Scientist: The target is the cryptic POLO box 1 (CPB1) domain of the human kinase PLK4.

Target sequence: TLRSITSPLVAHRLKPIRQKTKKAVVSILDSEEVCVELVKEYASQEYVKEVLQISSDGNTITIYYPNGGRGFPLADRPPSPTDNISRYSFDNLPEKYWRKYQYASRFVQLVRSK

Starting antibody Fv, with heavy (HC) and light (LC) chains each numbered sequentially: VH: EVQLVQSGAEVKKPGSSVKVSCKASGGTKSYYIVSWVRQAPGQGLEWMGAIIPFAGRTNYAQKFQGRVTITADESTSTAYMELSSLRSEDTAVYYCARVHILTLTFEYWGQGTLVTVSS VL: NFMLTQPHSVSESPGKTVTISCTRSSGSILASIVQWYQQRPGSAPTTVIYENNDRPSGVPDRFSGSIDSSSNSASLTISGLKTEDEADYYCQSVIILPPLFIFGGGTKLTVL

Folding the sequences together gives this model.
Amino acid sequence: TLRSITSPLVAHRLKPIRQKTKKAVVSILDSEEVCVELVKEYASQEYVKEVLQISSDGNTITIYYPNGGRGFPLADRPPSPTDNISRYSFDNLPEKYWRKYQYASRFVQLVRSK
Amino acid sequence: EVQLVQSGAEVKKPGSSVKVSCKASGGTKSYYIVSWVRQAPGQGLEWMGAIIPFAGRTNYAQKFQGRVTITADESTSTAYMELSSLRSEDTAVYYCARVHILTLTFEYWGQGTLVTVSS
Amino acid sequence: NFMLTQPHSVSESPGKTVTISCTRSSGSILASIVQWYQQRPGSAPTTVIYENNDRPSGVPDRFSGSIDSSSNSASLTISGLKTEDEADYYCQSVIILPPLFIFGGGTKLTVL
């Protein structure tokens, strides 16, 4: 499939950036890690329900659910990781997270200076 | 919400150049791609090229390579498209659009600028 | 690079359902991000579907998108057709690196 021939993202030497859609926020952090935050709206407030934190070489994906899944108010930075995290390699990332990984990968490709 | 206002209609002679401006206002600060698309009378949308201002990169459709130059001035929130060596076939409405950096959707469009090239 | 091919025109009666196809010429449609735009005469296009099947705010749920790998195509489906849906419709995709945006040829929808 297309996924099986896709290379991991590479975020080395990219400037910190934070970009929001209605459903998600994609960030490149000072650490050169890439974060995808899933955003949900409750009572006119936006909450972060899920975070994918991707290593700078794209090969390690850490996933956590803020406040035990209840969400954390959207802020100018991703919520800190919780105790209950899941960690996957690029090759073993479950399919339900792949679209979010692709968001990060496209963003990194587009913002890279030459 | 972002609004894109383009410069006014132009009438040009073959062999000349045209430069269309596209000024953005409103909305919150975000990262974006500026793209230019033209539409000849009764025809479909034709992508010309794009600039990613924060990355300092441009890309042009092969058909326009060598004739089109797309630039952006972040300090004035204005993008420009210059098309040289004009021919009658270049008569079209020229649109600027802001493309969302994550979804790659042409999210906001300018009102269009009619460029008429007549002998 | 690839092309996106749409039928030149489609027509259907109010209240009915219409489907507009968008066929990718080479490479897999599964690799594509497909957007759909509506353009009324004299106006700039507006988005009706993005990322294959998502709707912007304000677009009614009678607009939907789909992908079919067997025909290598995307489709825009409009149910409960209304006279105000009469417009030109364009599909669009992209090659990410370098960014190259590709539009289909457009489909004129007539609501009879």

Colleague: All structures and outcomes here are computed predictions rather than measurements, so real binding may differ.

Scientist: The first round combines LC Ala31→Leu and LC Asp54→Glu. The alanine touches target Leu2, and the aspartate forms a salt bridge with target Lys23. Which way does binding move, if at all?

Colleague: Predicted binding deteriorates, so the starting design stays. LC Leu31 meets target Ile5, and LC Glu54 pairs with target Arg99, while HC Ile101 and Leu102 lose contact with target Gln19. The interface may shift unfavorably, but neither substitution can be blamed alone.

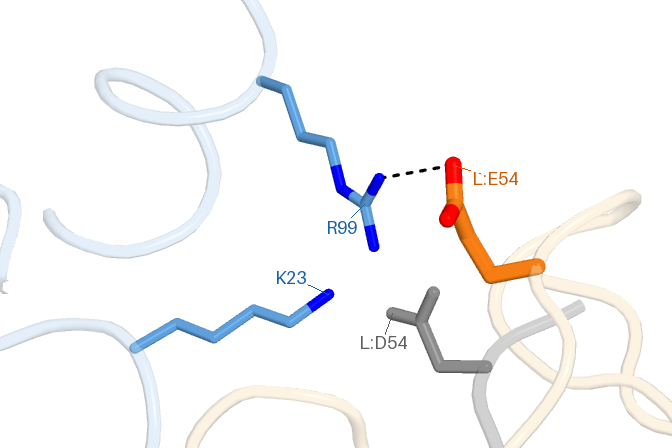
LC Asp54→Glu with target Lys23 and Arg99, showing the old side chain in gray, the new in orange and target residues in blue. Here and below, any dashes link polar atoms that lie close in one sampled model; the discussion ignores those that don't recur across predictions.

Scientist: Does LC Asp54→Arg, replacing that same partner of target Lys23, make the antibody bind less or more avidly?

Colleague: More avidly, by prediction, and it becomes the best design so far. LC Arg54 lies against target Arg99 despite their like charges, and HC Phe54 gains contact with target Phe107 and Leu110. The added packing may outweigh the repulsion.

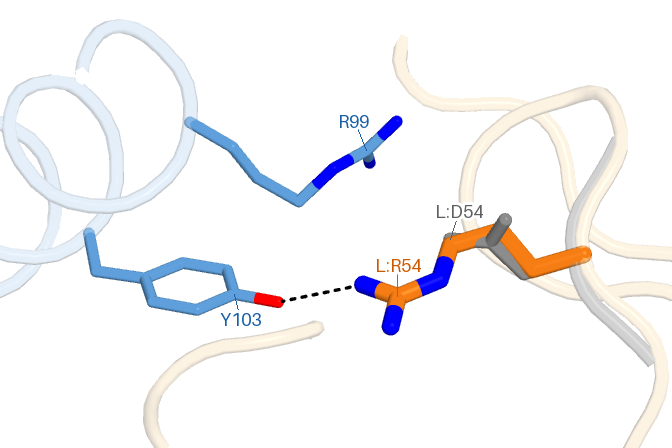
LC Asp54→Arg with target Arg99 and Tyr103, the old binder overlaid on the new pose.

Scientist: HC Phe54 now touches target Ile17, Gln19, Phe107, Leu110 and Val111. What do you predict for engagement with HC Phe54→Val?

Colleague: Weaker engagement is expected, so phenylalanine stays. Of those target residues, valine reaches only Val111. It is probably too short to cover this largely hydrophobic patch between strand and helix.

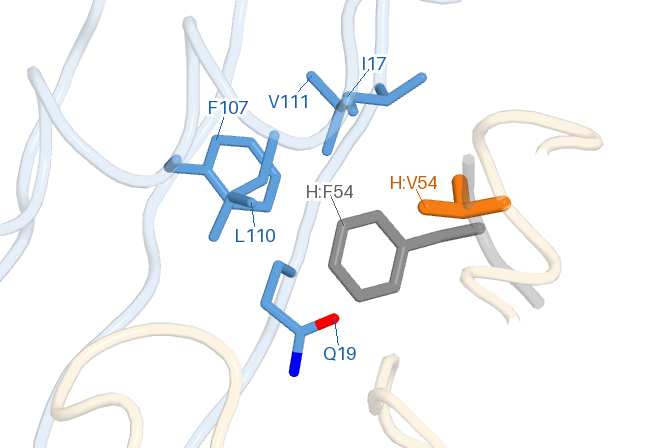
HC Phe54→Val with target Ile17, Gln19, Phe107, Leu110 and Val111.

Scientist: LC Leu30 only grazes target Leu2. Does LC Leu30→Gly improve or worsen binding?

Colleague: It probably worsens predicted binding and is dropped. Glycine brushes target Leu2 and Ile5, while HC Leu102 loses target Val26. Glycine's flexibility might loosen the loop, though the local contacts explain little.

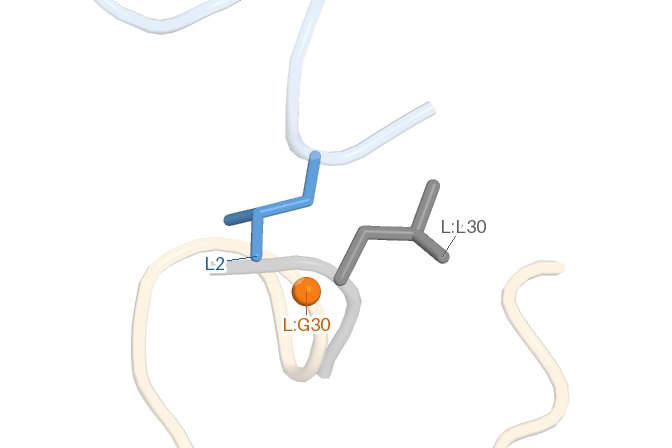
LC Leu30→Gly with target Leu2.

Scientist: HC Arg57 hydrogen-bonds to the backbone of target Lys114. Is HC Arg57→Met harmful or helpful to the complex?

Colleague: Harmful, as modelled, so arginine remains. Methionine rests against target Ser113, but its side chain cannot donate a hydrogen bond. That probably leaves the backbone at the end of the target without a useful partner.

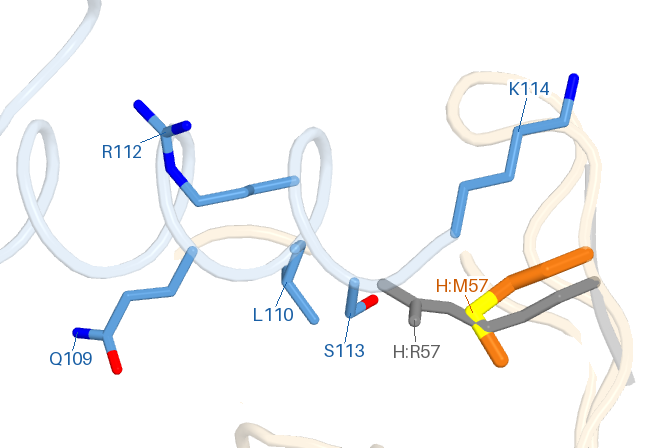
HC Arg57→Met with target Gln109, Leu110, Arg112, Ser113 and Lys114.

Scientist: LC Leu30→Phe enlarges the residue that skims target Leu2. What is the direction of any change in binding?

Colleague: No real change is predicted, and leucine stays. The ring also makes only marginal contact with target Leu2, which suggests that extra bulk finds little to grip at this edge.

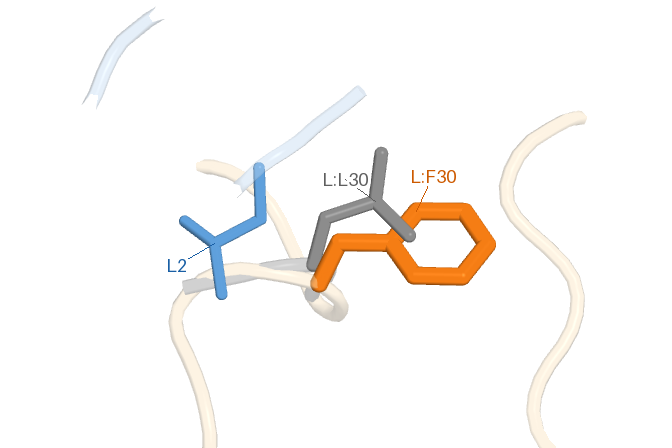
LC Leu30→Phe with target Leu2.

Scientist: Next come HC Ser30→Thr and LC Leu97→Asp. The serine hydrogen-bonds to the backbone of target Lys20, and the leucine just reaches target Gln109. Does this variant bind less or more avidly than the best design so far?

Colleague: About equally avidly in the prediction, so the pair is set aside. HC Thr30 trades the hydrogen bond for contact with target Thr21, and LC Asp97 settles against target Ser113. The substitutions may each be neutral, or they may cancel.

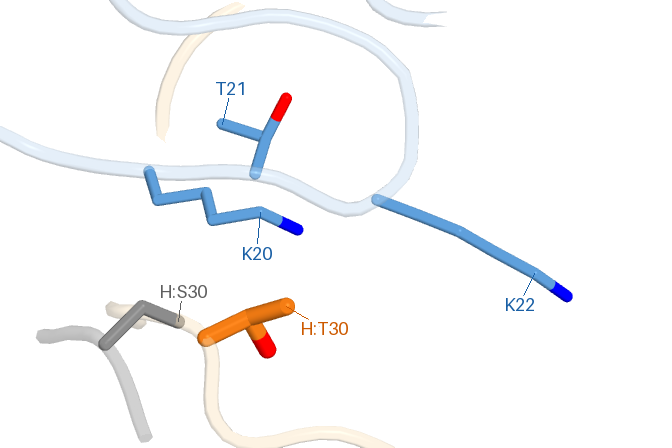
HC Ser30→Thr with target Lys20, Thr21 and Lys22.

Scientist: HC Arg57→Lys replaces the arginine bonded to the backbone of target Lys114. What should happen to engagement?

Colleague: Little change is expected, and arginine is retained. Lysine bonds to the backbone of neighboring target Ser113. Taken with methionine, this suggests that the position needs a hydrogen-bond donor, with some freedom in its partner.

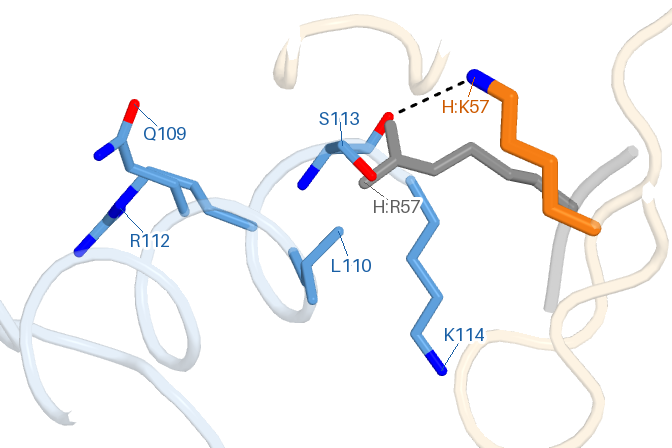
HC Arg57→Lys with target Gln109, Leu110, Arg112, Ser113 and Lys114.

Scientist: This round pairs HC Ile52→Leu with LC Leu97→Asp. The isoleucine has no consistent target contact, and LC Leu97 brushes target Gln109. Does the pair improve or worsen binding?

Colleague: It improves predicted binding, and both substitutions carry forward. HC Leu52 lightly touches target Leu110, LC Asp97 meets target Ser113, and HC Leu104 gains target Arg106. The aspartate brought no gain in its earlier pairing, so leucine's different branching may matter, but neither substitution is tested alone.

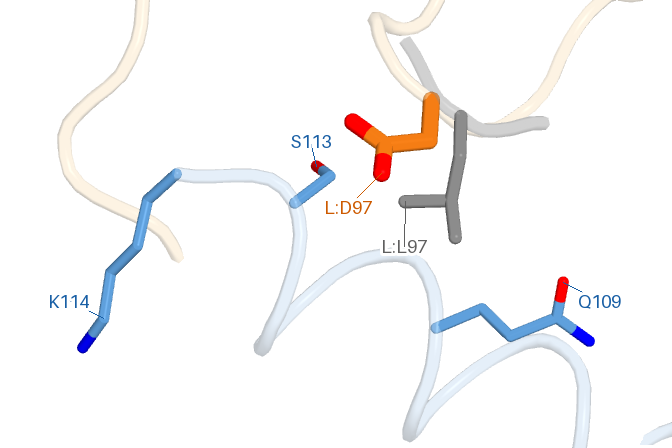
LC Leu97→Asp with target Gln109, Ser113 and Lys114.

Scientist: LC Ile33 rests against target Arg106. Is LC Ile33→Glu harmful or helpful?

Colleague: Very harmful to the modelled complex, so isoleucine stays. Glutamate forms a salt bridge with target Arg106 and touches target Leu2, but HC Phe54 loses target Val111 and HC Arg57 loses its backbone bond to target Ser113. Stripping water from a carboxylate may cost more here than the salt bridge repays.

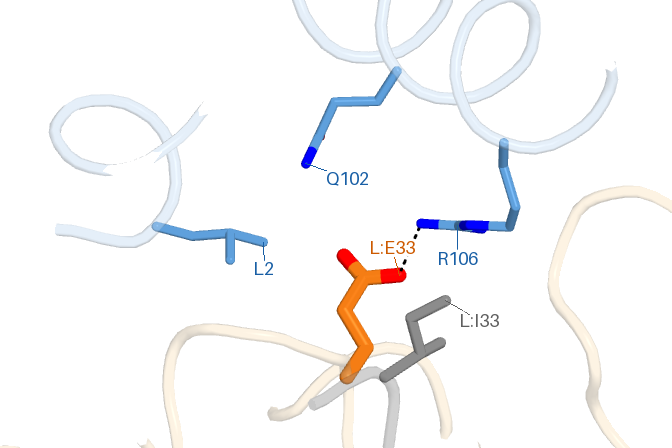
LC Ile33→Glu with target Leu2, Gln102 and Arg106.

Scientist: HC Tyr31 lies against target Gln19 and shares a backbone-to-backbone hydrogen bond with target Lys20. Which way does binding go with HC Tyr31→Ser?

Colleague: Predicted binding improves, making this the best design so far. Serine preserves both interactions and adds a hydrogen bond to target Gln19. A small polar side chain seems to fit this strand better than a bulky ring. Elsewhere, LC Glu51 gains a salt bridge with target Arg106.

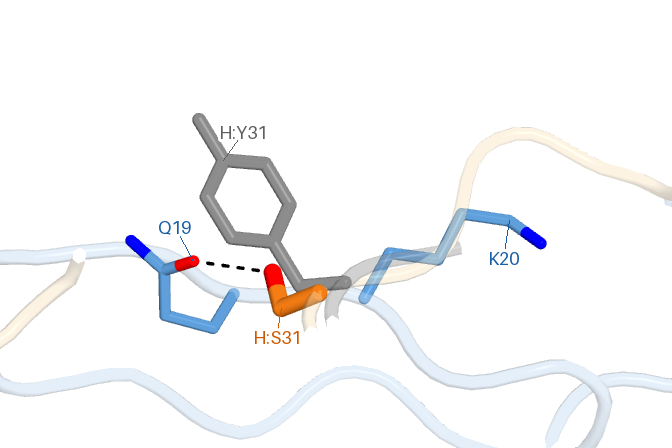
HC Tyr31→Ser with target Gln19 and Lys20.

Scientist: LC Arg54 now sits against target Arg99 and hydrogen-bonds to target Tyr103. Does the LC Arg54→Met variant bind less or more avidly?

Colleague: About equally avidly, as computed, so arginine remains. Methionine keeps the contact with target Arg99, shedding both the hydrogen bond and the repulsion. Arginine's earlier advantage may therefore come from having a long, nonacidic side chain here, with positive charge optional.

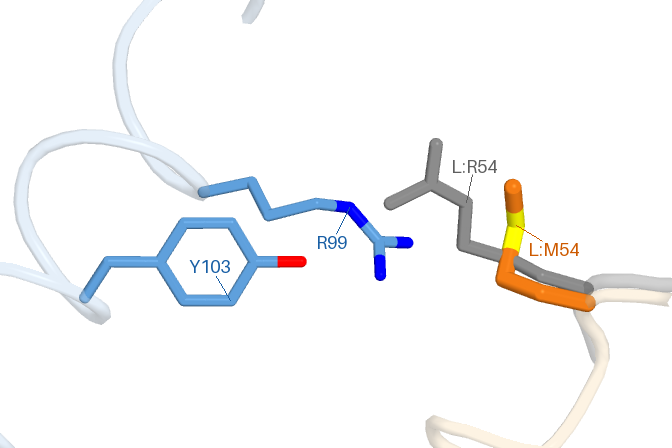
LC Arg54→Met with target Arg99 and Tyr103.

Scientist: Now take HC Ser31→Tyr with LC Ile96→Thr. The serine bonds to target Gln19 and Lys20, and the isoleucine touches target Arg106, Gln109 and Leu110. What is the consequence for engagement?

Colleague: Much weaker engagement is predicted, and neither is kept. HC Tyr31 loses both hydrogen bonds. LC Thr96 bonds to target Gln109 but no longer reaches target Arg106. Undoing the serine probably explains part of the drop, and its size suggests that reduced hydrophobic packing against the helix also costs something.

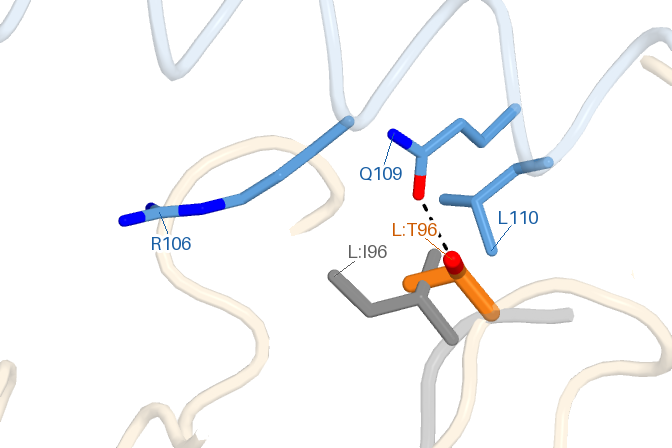
LC Ile96→Thr with target Arg106, Gln109 and Leu110.

Scientist: HC Arg57→Gln comes with LC Ile33→Met. The arginine touches target Ser113 and Lys114, bonding to the former's backbone, while the isoleucine contacts target Arg106. Do they improve or worsen binding?

Colleague: Neither; the prediction looks neutral, and the pair is left out. HC Gln57 hydrogen-bonds to target Ser113 and the backbone of target Leu110, consistent with an uncharged donor being enough. LC Met33 only skims target Arg99, Gln102 and Arg106. Their separate effects are unresolved.

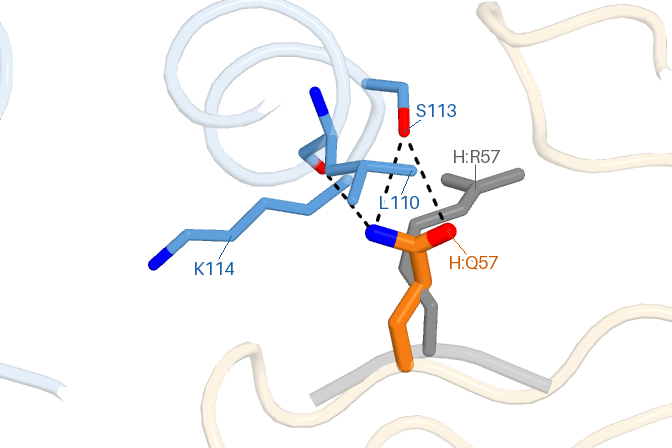
HC Arg57→Gln with target Leu110, Ser113 and Lys114.

Scientist: Is LC Ile33→Trp, at that same contact with target Arg106, harmful or helpful?

Colleague: Roughly neutral in the model, so isoleucine stays. Tryptophan spreads across target Arg99, Gln102, Tyr103 and Arg106, but LC Glu51 loses its salt bridge to target Arg106 and LC Arg54 its bond to target Tyr103. The wider packing may merely offset those losses.

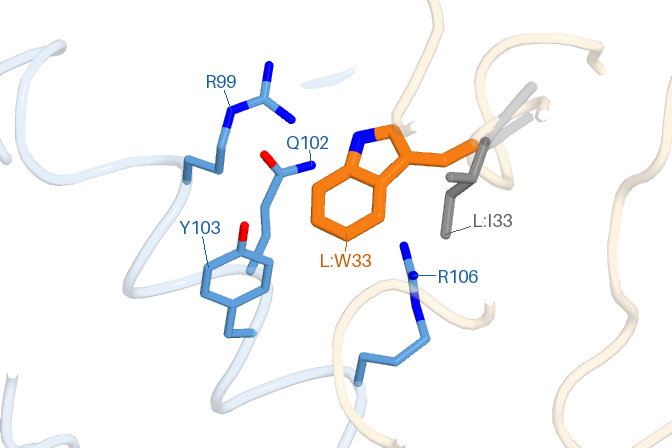
LC Ile33→Trp with target Arg99, Gln102, Tyr103 and Arg106.

Scientist: LC Glu51 forms salt bridges with target Arg99 and Arg106 and a hydrogen bond with target Tyr103. In which direction does LC Glu51→Val move binding, if any?

Colleague: Predicted binding holds about level, and glutamate is retained. Valine gives up those bonds and scarcely reaches target Tyr103. The charged contacts may be worth little more than the interactions with water they replace, or new contacts such as HC Leu102 with target Phe107 may compensate.

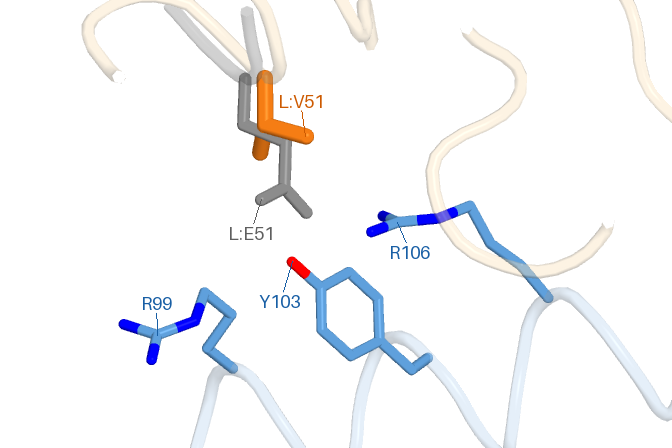
LC Glu51→Val with target Arg99, Tyr103 and Arg106.

Scientist: HC Phe54 currently contacts target Gln19, Phe107, Leu110 and Val111. Does the HC Phe54→Leu variant bind less or more avidly?

Colleague: It is expected to bind about as avidly, so phenylalanine stays. Leucine holds target Leu110 and Val111, while HC Pro53 picks up target Gln19. Leucine reaches farther than valine, which suggests that hydrophobic reach matters more here than aromaticity.

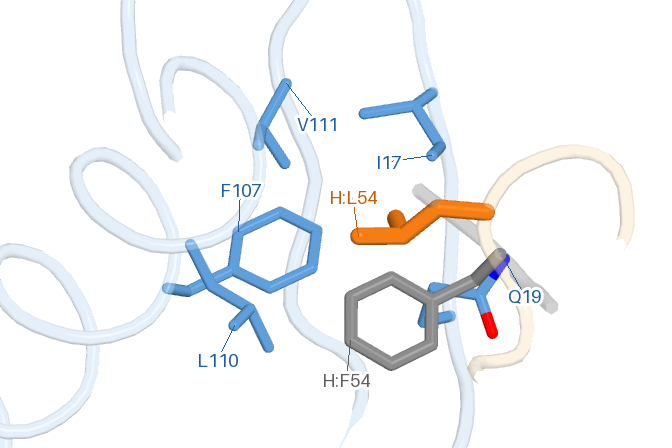
HC Phe54→Leu with target Ile17, Gln19, Phe107, Leu110 and Val111.

Scientist: HC Thr28 makes no lasting contact with the target. What do you predict for engagement with HC Thr28→Asp?

Colleague: Essentially no change is predicted, and threonine remains. Aspartate only brushes target Lys22. Opposite charges meeting so loosely, probably surrounded by water, would add little.

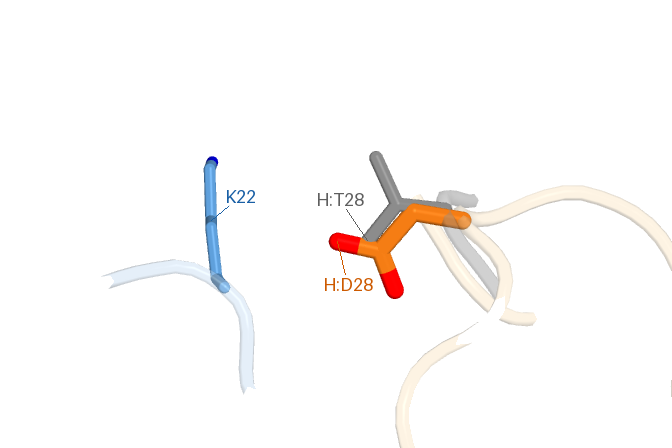
HC Thr28→Asp with target Lys22.

Scientist: LC Pro99 sits against target Leu110. Does LC Pro99→Trp improve or worsen binding?

Colleague: It worsens predicted binding, so proline stays. Tryptophan still touches target Leu110, but HC Phe54 loses target Phe107 and Val111. Its bulk, or the loss of proline's rigidity, may disturb how the target helix sits between the chains.

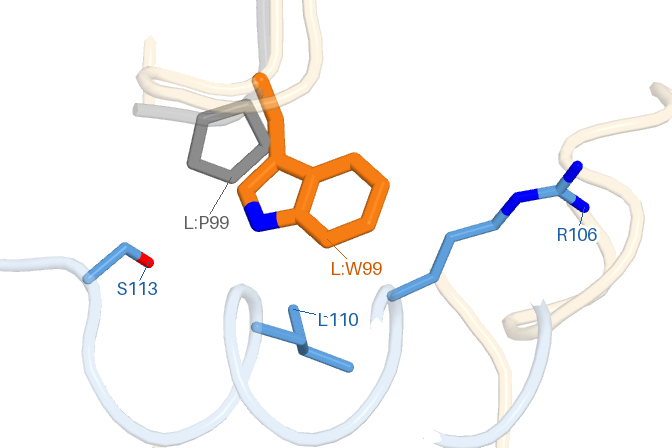
LC Pro99→Trp with target Arg106, Leu110 and Ser113.

Scientist: Which design is best overall?

Colleague: The one carrying HC Tyr31→Ser, HC Ile52→Leu, LC Asp54→Arg and LC Leu97→Asp. Its predicted binding is far better than the starting design's, and its interface is modelled with confidence.

Its sequence is: VH: EVQLVQSGAEVKKPGSSVKVSCKASGGTKSSYIVSWVRQAPGQGLEWMGAILPFAGRTNYAQKFQGRVTITADESTSTAYMELSSLRSEDTAVYYCARVHILTLTFEYWGQGTLVTVSS VL: NFMLTQPHSVSESPGKTVTISCTRSSGSILASIVQWYQQRPGSAPTTVIYENNRRPSGVPDRFSGSIDSSSNSASLTISGLKTEDEADYYCQSVIIDPPLFIFGGGTKLTVL

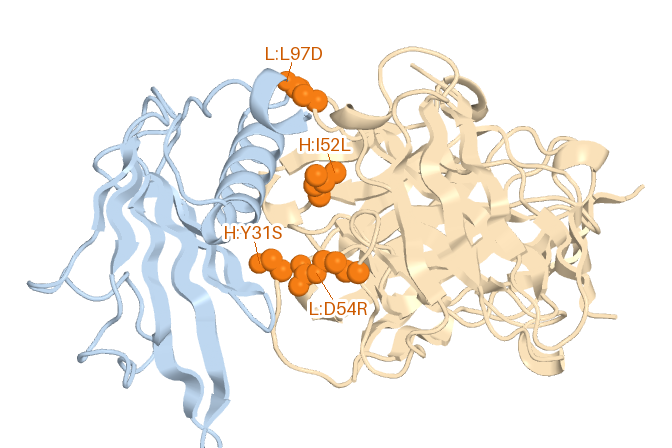
The whole final complex, with the target pale blue, the binder pale orange and side chains that differ from the start as orange spheres.

Scientist: What does this target want from a binder?

Colleague: The predictions favor hydrophobic cover for the target helix around Arg106, Phe107, Leu110 and Val111. That means phenylalanine or leucine at HC position 54, proline at LC 99 and probably isoleucine at LC 96. HC Leu52 and LC Asp97 are favored as a pair.

Around that core, they favor a small polar serine at HC 31 against the target's Gln19 and Lys20 strand, and a hydrogen-bond donor at HC 57 for the backbone near target Ser113. LC 54 appears to suit a long, nonacidic side chain beside target Arg99, and LC 33 a hydrophobic one beside target Arg106.

They argue against glutamate at LC 33, valine at HC 54, methionine at HC 57, tryptophan at LC 99 and probably glycine at LC 30. Although this face of the target carries several positive charges, well-fitted packing and hydrogen bonds appear to do more for predicted binding than added salt bridges.